# Side-chain replacements in a minibinder against VirB9

The starting design was a 63-residue minibinder against the P-type conjugative transfer protein VirB9 from Rickettsiales. All structures and outcomes here came from computed predictions, not from measurements.

Starting binder: MVYEFRSDNAYMRFERDPDGLITVYGYGYSASLGEDVSFRYRLAAEEDFTEEEARRQFEAFID

Target: MKYYHKITLCLLALILPNLVSAEELHNPSQQGLKVDSRIKTFVYDESDIYKIVVHKGFQTSIELGSNEEVETISLGAPYAWTITPVGRRIFIKPHEENIHTNMSIITNKRSYQFEVLAKKPSNKIDDRLAYVVRFYYPSNNNNDQ

Structure prediction before any mutation:
Amino acid sequence: MKYYHKITLCLLALILPNLVSAEELHNPSQQGLKVDSRIKTFVYDESDIYKIVVHKGFQTSIELGSNEEVETISLGAPYAWTITPVGRRIFIKPHEENIHTNMSIITNKRSYQFEVLAKKPSNKIDDRLAYVVRFYYPSNNNNDQ
Amino acid sequence: MVYEFRSDNAYMRFERDPDGLITVYGYGYSASLGEDVSFRYRLAAEEDFTEEEARRQFEAFID
């Protein structure tokens, strides 16, 4: 009771009080993305969390930087995912729906934090749906961006 | 701790290392990617990562 109420409240706190704190109110809509665009390009920031939606039965690729190799992956619910690293790309496929988890990817160059929501495919447009995730690396010691 | 799975054209191995992480190695034809793949990475999972959980990952890989 106490612990999952606190966990639930933390999730609700991200939704409810952060709306008042305006972090989500100040997030621009994804107006820079094309309608139907399932290619998401994020600006890399080591303190950022990248929020994406993936669909059960569909695969999402996460493209890392040049000469980047995956070393460690951490998942909150590893049994619900298939992960296939291939070079600087990581393919993820959920095999359950309604799963909300974090994912950390540590490479030889950087660490990445993701919040991933696996959903059942639908006709509704979801601006967070990603088939390809890419990054722009603006302010680090870029060796081969 | 080692879990291995094999089918006609696919293989995966999960091995818990001394530092507690799990080395995941696999190869096979990925129908989703339309190509043969091979991969190796380390998975940070809880100590209760079981053979059944590993089998689900293998079955999803070959599906």
């Amino acid at each position: 009771m106490k612990y999952y109420h606190k966990i639930t409240l933390c999730l609700l706190a991200l939704i409810l009080p952060n709306l008042v704190s305006a972090e989500e109110l100040h997030n621009p809509s994804q107006q820079g993305l094309k309608v139907d665009s399932r290619i998401k390009t994020f600006v890399y920031d080591e303190s950022d969390i990248y929020k994406i939606v993936v669909h059960k039965g569909f695969q999402t690729s996460i493209e890392l930087g040049s000469n980047e190799e995956v070393e460690t992956i951490s998942l909150g619910a590893p049994y619900a995912w298939t992960i296939t690293p291939v070079g600087r790309r990581i393919f993820i496929k959920p095999h359950e729906e309604n799963i909300h988890t974090n994912m950390s990817i540590i490479t030889n160059k950087r660490s990445y934090q993701f919040e991933v929501l696996a959903k059942k495919p639908s006709n509704k447009i979801d601006d967070r749906l990603a088939y390809v995730v890419r990054f722009y690396y603006p302010s680090n010691n870029n060796n081969d961006q | 701790m080692v879990y291995e799975f094999r089918s006609d054209n696919a293989y995966m191995r999960f091995e818990r290392d001394p530092d507690g992480l799990i080395t995941v190695y696999g190869y096979g034809y990925s129908a989703s990617l339309g190509e043969d793949v091979s991969f190796r990475y380390r998975l940070a999972a809880e100590e209760d990562f079981t053979e059944e959980e590993a089998r689900r990952q293998f079955e999803a890989f070959i599906d």

The binder's fourth strand lay alongside a target strand, with R42 and A44 forming backbone hydrogen bonds to target I73, and R42 also to target E71. Binder L33, V37, F39 and Y41 covered a largely nonpolar surface formed by target I73, I83, T84, P85, V86 and F91. The binder's helix met target P78, Y79, T82 and H95, and its R56 formed a salt bridge with target E96.

## Round 1: S32D + V37S

The modelled interaction got weaker with S32D + V37S. Binder loop residue S32 had grazed target Q59, and strand residue V37 had rested against target V86. The variant could not be placed reliably. Losing valine's nonpolar contact may have hurt, but the two replacements were not separated.

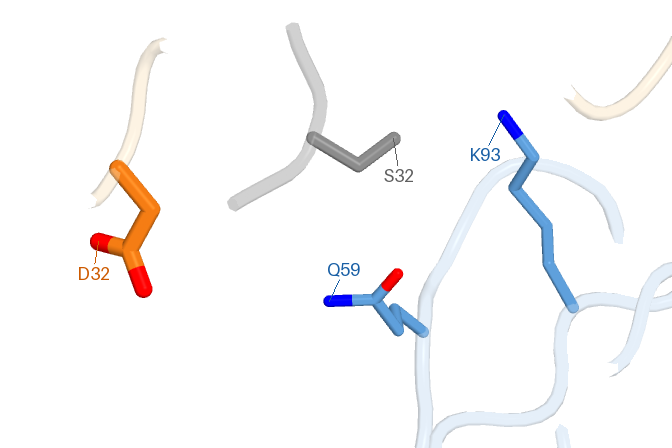
S32D near target Q59 and K93, with the variant laid onto the earlier pose (old side chain gray, new one orange, target residues blue). Throughout, dashed lines are the polar contacts of just the one model drawn; the description keeps to bonds found in a majority of the models.

## Round 2: S32Y

S32Y ranked about level with the starting design, which remained the running best. Tyrosine made fuller contact with target Q59 than serine had, so this loop apparently had room for a ring but gained little from it.

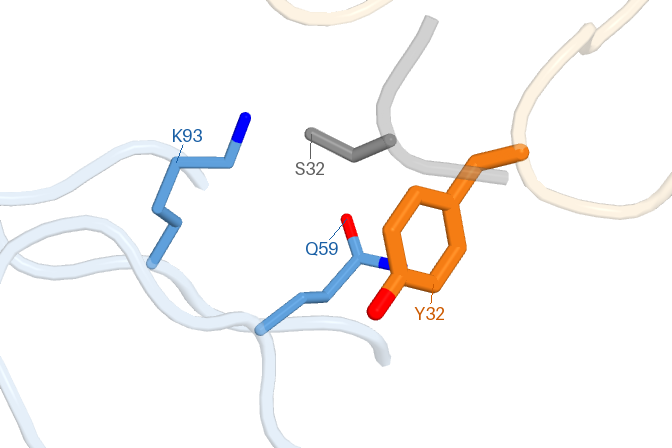
S32Y beside target Q59 and K93.

## Round 3: E35R

Predicted binding was essentially unchanged by E35R, which was not kept. The glutamate, on the binder's fourth strand, had no consistent partner, and arginine only brushed target V86. Such a peripheral position could plausibly take either charge.

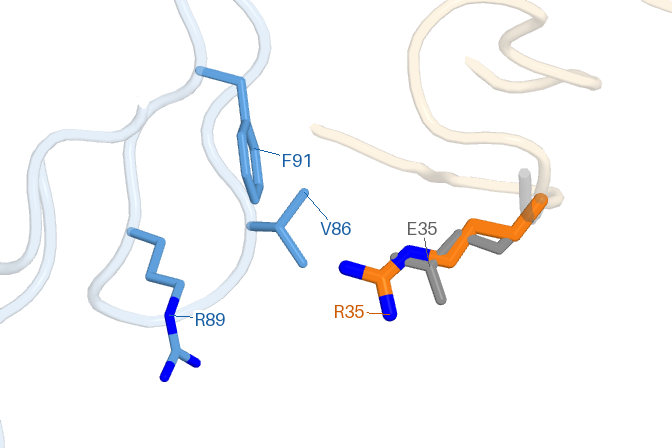
E35R with target V86, R89 and F91.

## Round 4: F14I + A44D

F14I + A44D was predicted to bind more tightly and became the running best. Binder position 14, on the second strand, made no lasting target contact before or after. D44 preserved alanine's backbone pairing with target I73 and contact with target S74, adding a backbone hydrogen bond to the latter. Binder L43 also settled against target I73. A better-seated strand could explain the gain, though neither replacement was tested alone.

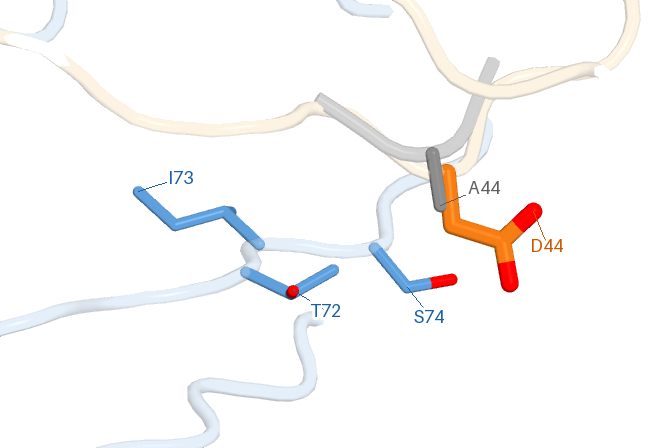
A44D with target T72, I73 and S74.

## Round 5: Y41R

Y41R ranked far lower than the running best. From the fourth strand, tyrosine had lain against target I73, I83 and P85 and hydrogen-bonded to the I83 backbone. With arginine, no dependable binding arrangement emerged, probably because a charged group suited this nonpolar patch poorly.

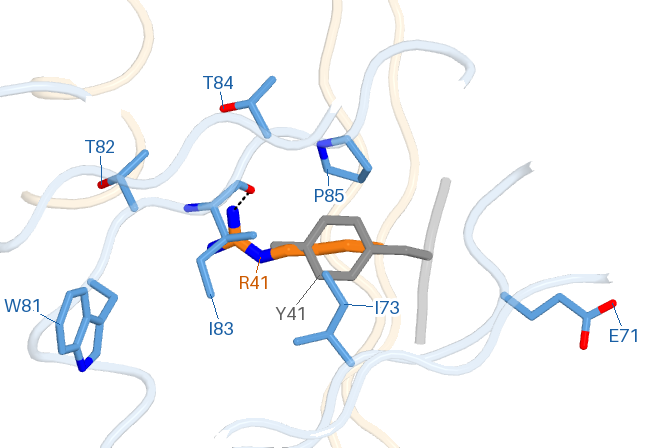
Y41R among target E71, I73, W81, T82, I83, T84 and P85.

## Round 6: A45L

A45L was expected to reduce affinity and was dropped. Both alanine and leucine touched target P78 from this binder loop, so the contacts did not explain the loss.

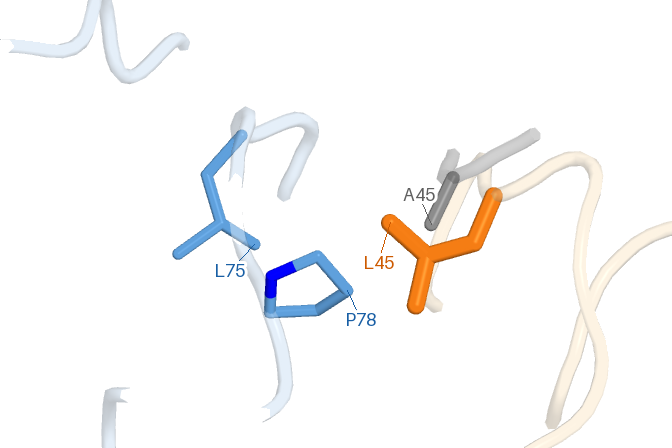
A45L near target L75 and P78.

## Round 7: D44N

D44N made little difference to the ranking, and D44 stayed. Asparagine retained the pairing with target I73 and contact with target S74, but lost the backbone hydrogen bond to S74. Neither that bond nor the negative charge seemed essential.

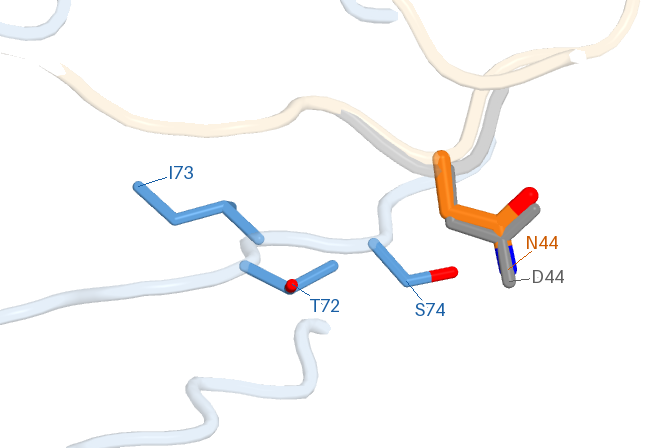
D44N with target T72, I73 and S74.

## Round 8: A60G

A60G strengthened the modelled interaction and was carried forward. In the binder's helix, alanine had pressed against target T82, whereas glycine only skimmed target T82 and K93. Binder D63 gained a salt bridge with target K93, while binder R42 lost contact with target T72. Glycine usually costs helix stability, but removing the methyl group may have let this end of the binder sit more comfortably.

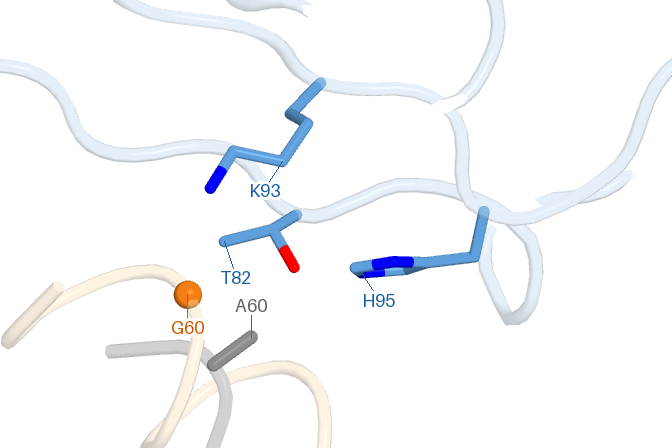
A60G near target T82, K93 and H95.

## Round 9: E53A

With E53A, predicted affinity held steady, and the running best stood. Alanine still met target Y79 from the helix, suggesting that this contact needed no charge. Binder S32 gained a hydrogen bond to target Q59, while binder E35 lost a salt bridge it had by then formed with target R89, and binder A45 left target P78.

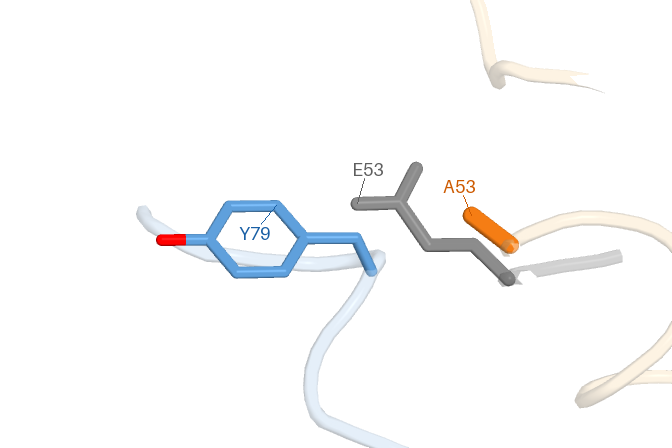
E53A beside target Y79.

## Round 10: L43G

The L43G variant was predicted to bind far more weakly. Leucine had spanned target I73 and P78, but glycine scarcely reached target T72 and I73. Despite new hydrogen bonds elsewhere, neighbouring binder D44 lost its backbone pairing with target I73. The leucine probably both buried nonpolar surface and steadied the strand.

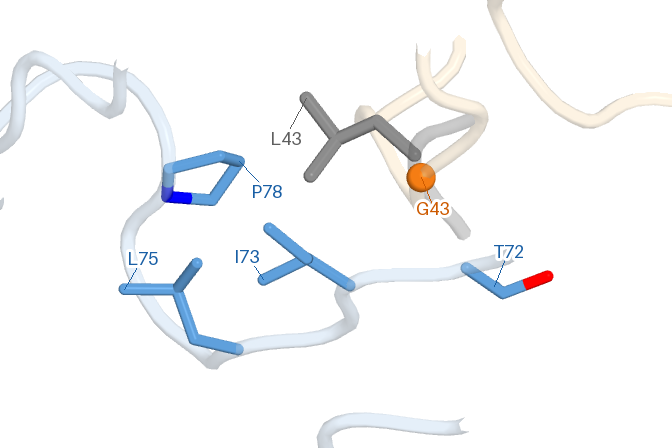
L43G with target T72, I73, L75 and P78.

## Round 11: R42Q

R42Q left the ranking much as it was and was not adopted. Glutamine made the same backbone hydrogen bonds to target E71 and I73 as arginine. Strand pairing uses main-chain atoms, which likely explained the tolerance.

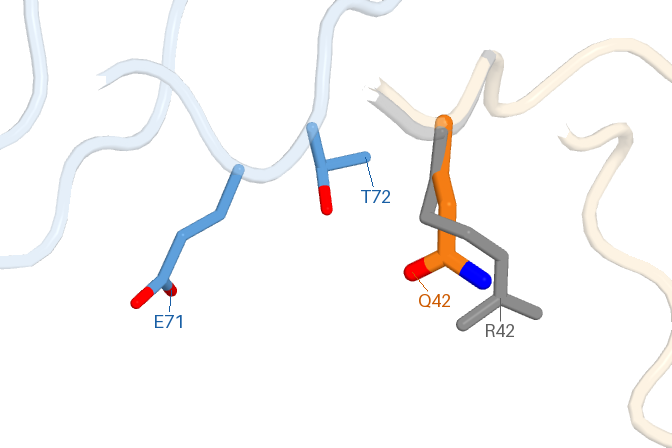
R42Q beside target E71 and T72.

## Round 12: Y41D + F61L

Y41D + F61L made the modelled interaction much weaker. Binder Y41 had covered target I73, I83 and P85, and helix residue F61 had leaned on target T84. The variant had no trustworthy placement. A charge at position 41 was again a plausible cause, although losing the F61 ring may have contributed.

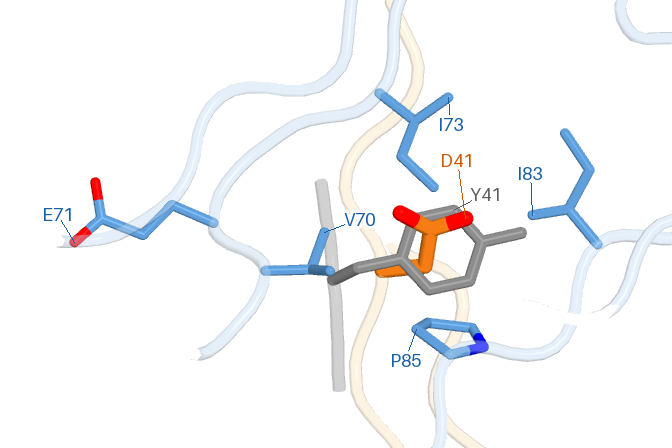
Y41D among target V70, E71, I73, I83 and P85.

## Round 13: Y41F + D63R

Y41F + D63R roughly matched the running best in rank and did not replace it. Phenylalanine kept the contacts with target I73, I83 and P85 without tyrosine's hydrogen bond. At the binder's terminus, arginine lost the salt bridge to target K93 and found no regular partner. Unless the replacements offset each other, the ring at position 41 mattered more than its hydroxyl.

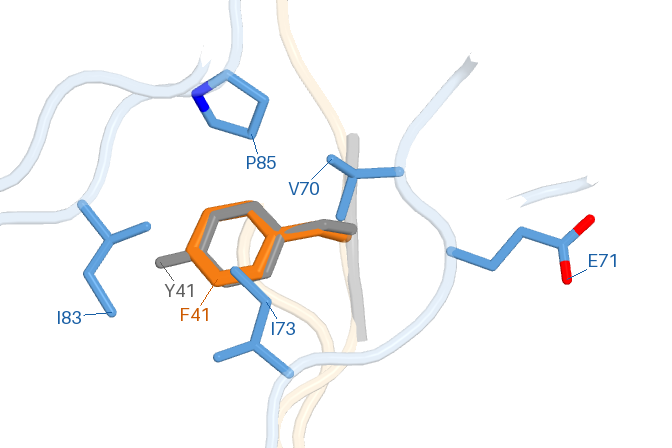
Y41F among target V70, E71, I73, I83 and P85.

## Round 14: L33Q + G60T

A large drop in affinity was predicted for L33Q + G60T. Binder loop residue 33 moved from target F91 to target V86. Threonine at binder position 60 sat against target T82, and the salt bridge from binder D63 to target K93 disappeared. Losing a hydrophobic contact, crowding the helix, or both could have been responsible.

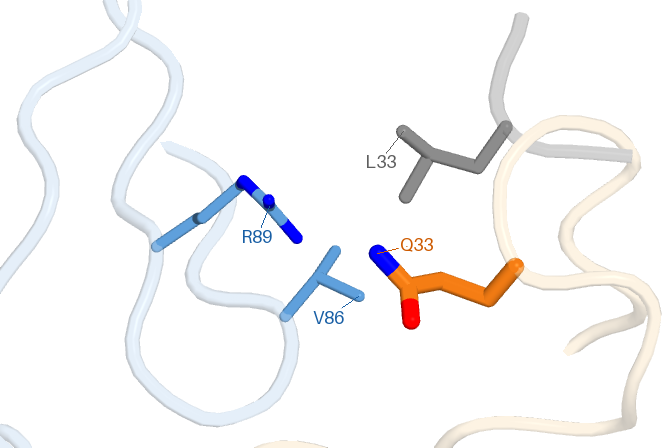
L33Q near target V86 and R89, with the old binder laid onto the new pose.

## Round 15: R42W + E53I

The modelled interaction was about as strong with R42W + E53I, so the pair was set aside. Tryptophan maintained the strand pairing and added contact with target E71 and T72, while isoleucine met target Y79 as glutamate had. Hydrogen bonds appeared elsewhere, and the salt bridge to target K93 was lost. The extra contact brought no net benefit.

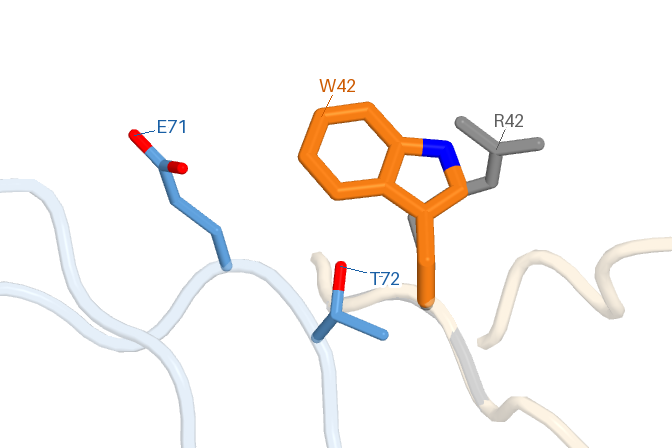
R42W beside target E71 and T72.

## Round 16: D63S

D63S was expected to enhance affinity and joined the running best. The binder's last residue exchanged its salt bridge with target K93 for a backbone hydrogen bond. Binder S32 and D44 gained hydrogen bonds to target Q59 and S74, respectively, while contacts with target R89 and P78 were lost. A small neutral residue may have suited this terminus better than either charge.

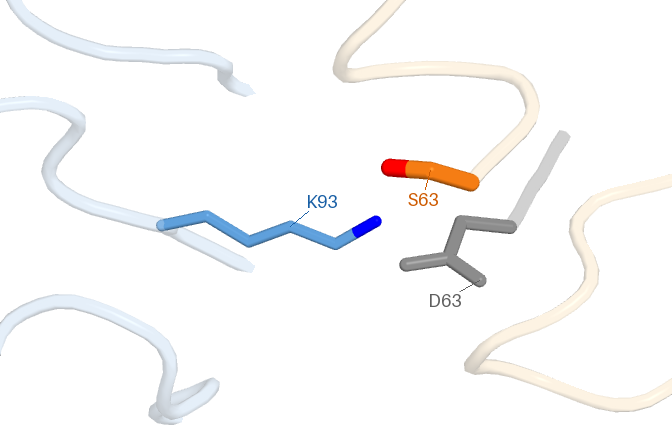
D63S beside target K93.

## Round 17: F39L

F39L ranked lower and was discarded. Leucine still reached target T84 and P85 from the fourth strand, but binder S32 lost its hydrogen bond to target Q59, and binder R56 its salt bridge to target E96. The broader aromatic ring may have helped position the whole binder.

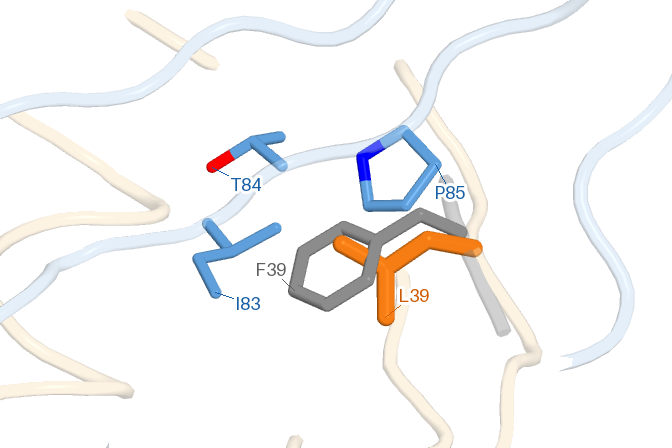
F39L with target I83, T84 and P85.

## Round 18: E53Q + Q57N

Tighter binding was predicted for E53Q + Q57N, and both helix replacements were kept. Q53 remained against target Y79. Q57 had hydrogen-bonded to the backbone of target Y79 and W81, whereas the shorter N57 bonded to target T82. Binder A45 gained contact with target P78 and Y79, and binder F49 left P78. The earlier tolerance at position 53 hinted at a role for N57, but no variant isolated it.

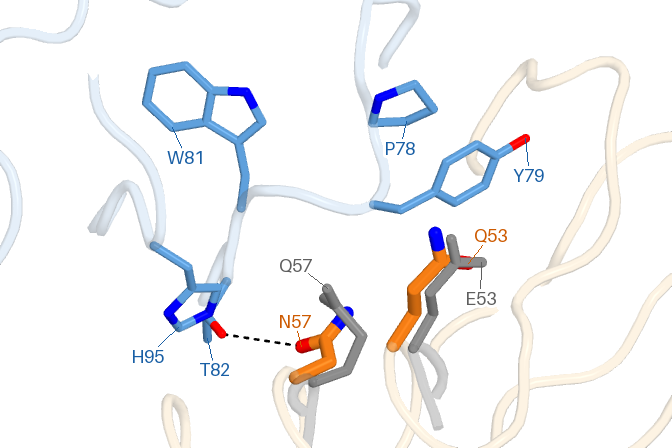
E53Q + Q57N with target P78, Y79, W81, T82 and H95.

## Round 19: E35R

On this newer background, E35R again had no clear effect on the ranking and was not kept. Glutamate lacked a stable partner, and arginine made only glancing contact with target V86.

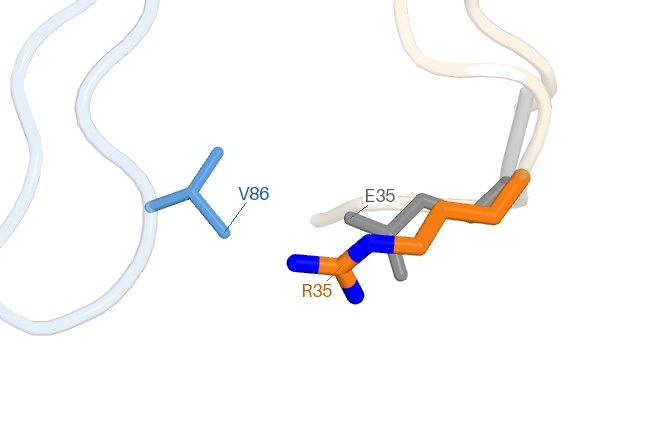
E35R near target V86.

## The final design

The overall best came from round 18 and carried F14I + A44D + E53Q + Q57N + A60G + D63S. It ranked far higher than the start, and its interface was predicted with confidence.

Final binder: MVYEFRSDNAYMRIERDPDGLITVYGYGYSASLGEDVSFRYRLDAEEDFTEEQARRNFEGFIS

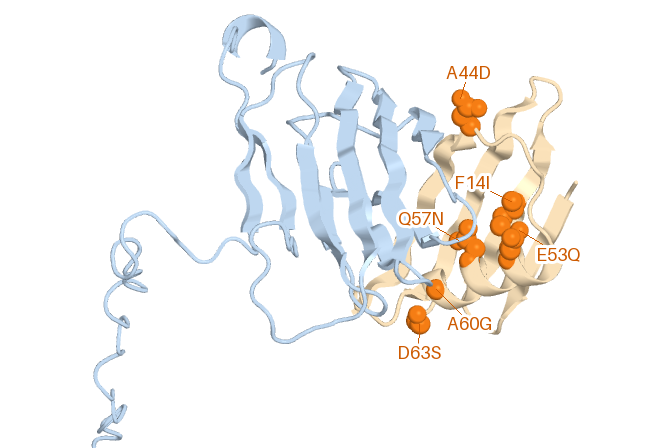
The final complex, with the target pale blue, the binder pale orange and side chains that differ from the start as orange spheres.

## What this target wants from a binder

The predictions favored a strand paired with target E71 and I73 through the backbone of binder positions 42 and 44, where several side chains were tolerated. The nonpolar positions nearby were more demanding. They favored an aromatic ring at 41 over target I73, I83 and P85, phenylalanine at 39 against target T84 and P85, and leucine at 43 between target I73 and P78. Binder L33, V37 and F61 extended this surface, although each was only replaced as part of a pair.

Along the binder's helix and tail, the favored design had glycine at 60 and serine at 63 beside target K93, N57 bonded to target T82, and R56 paired with target E96. Binder positions 35 and 53 were permissive.

The predictions argued against a charge at binder position 41, smaller side chains at 39 or 43, and leucine in place of alanine at 45. Less certainly, they disfavored polar residues at 33 or 37 and a branched one at 60.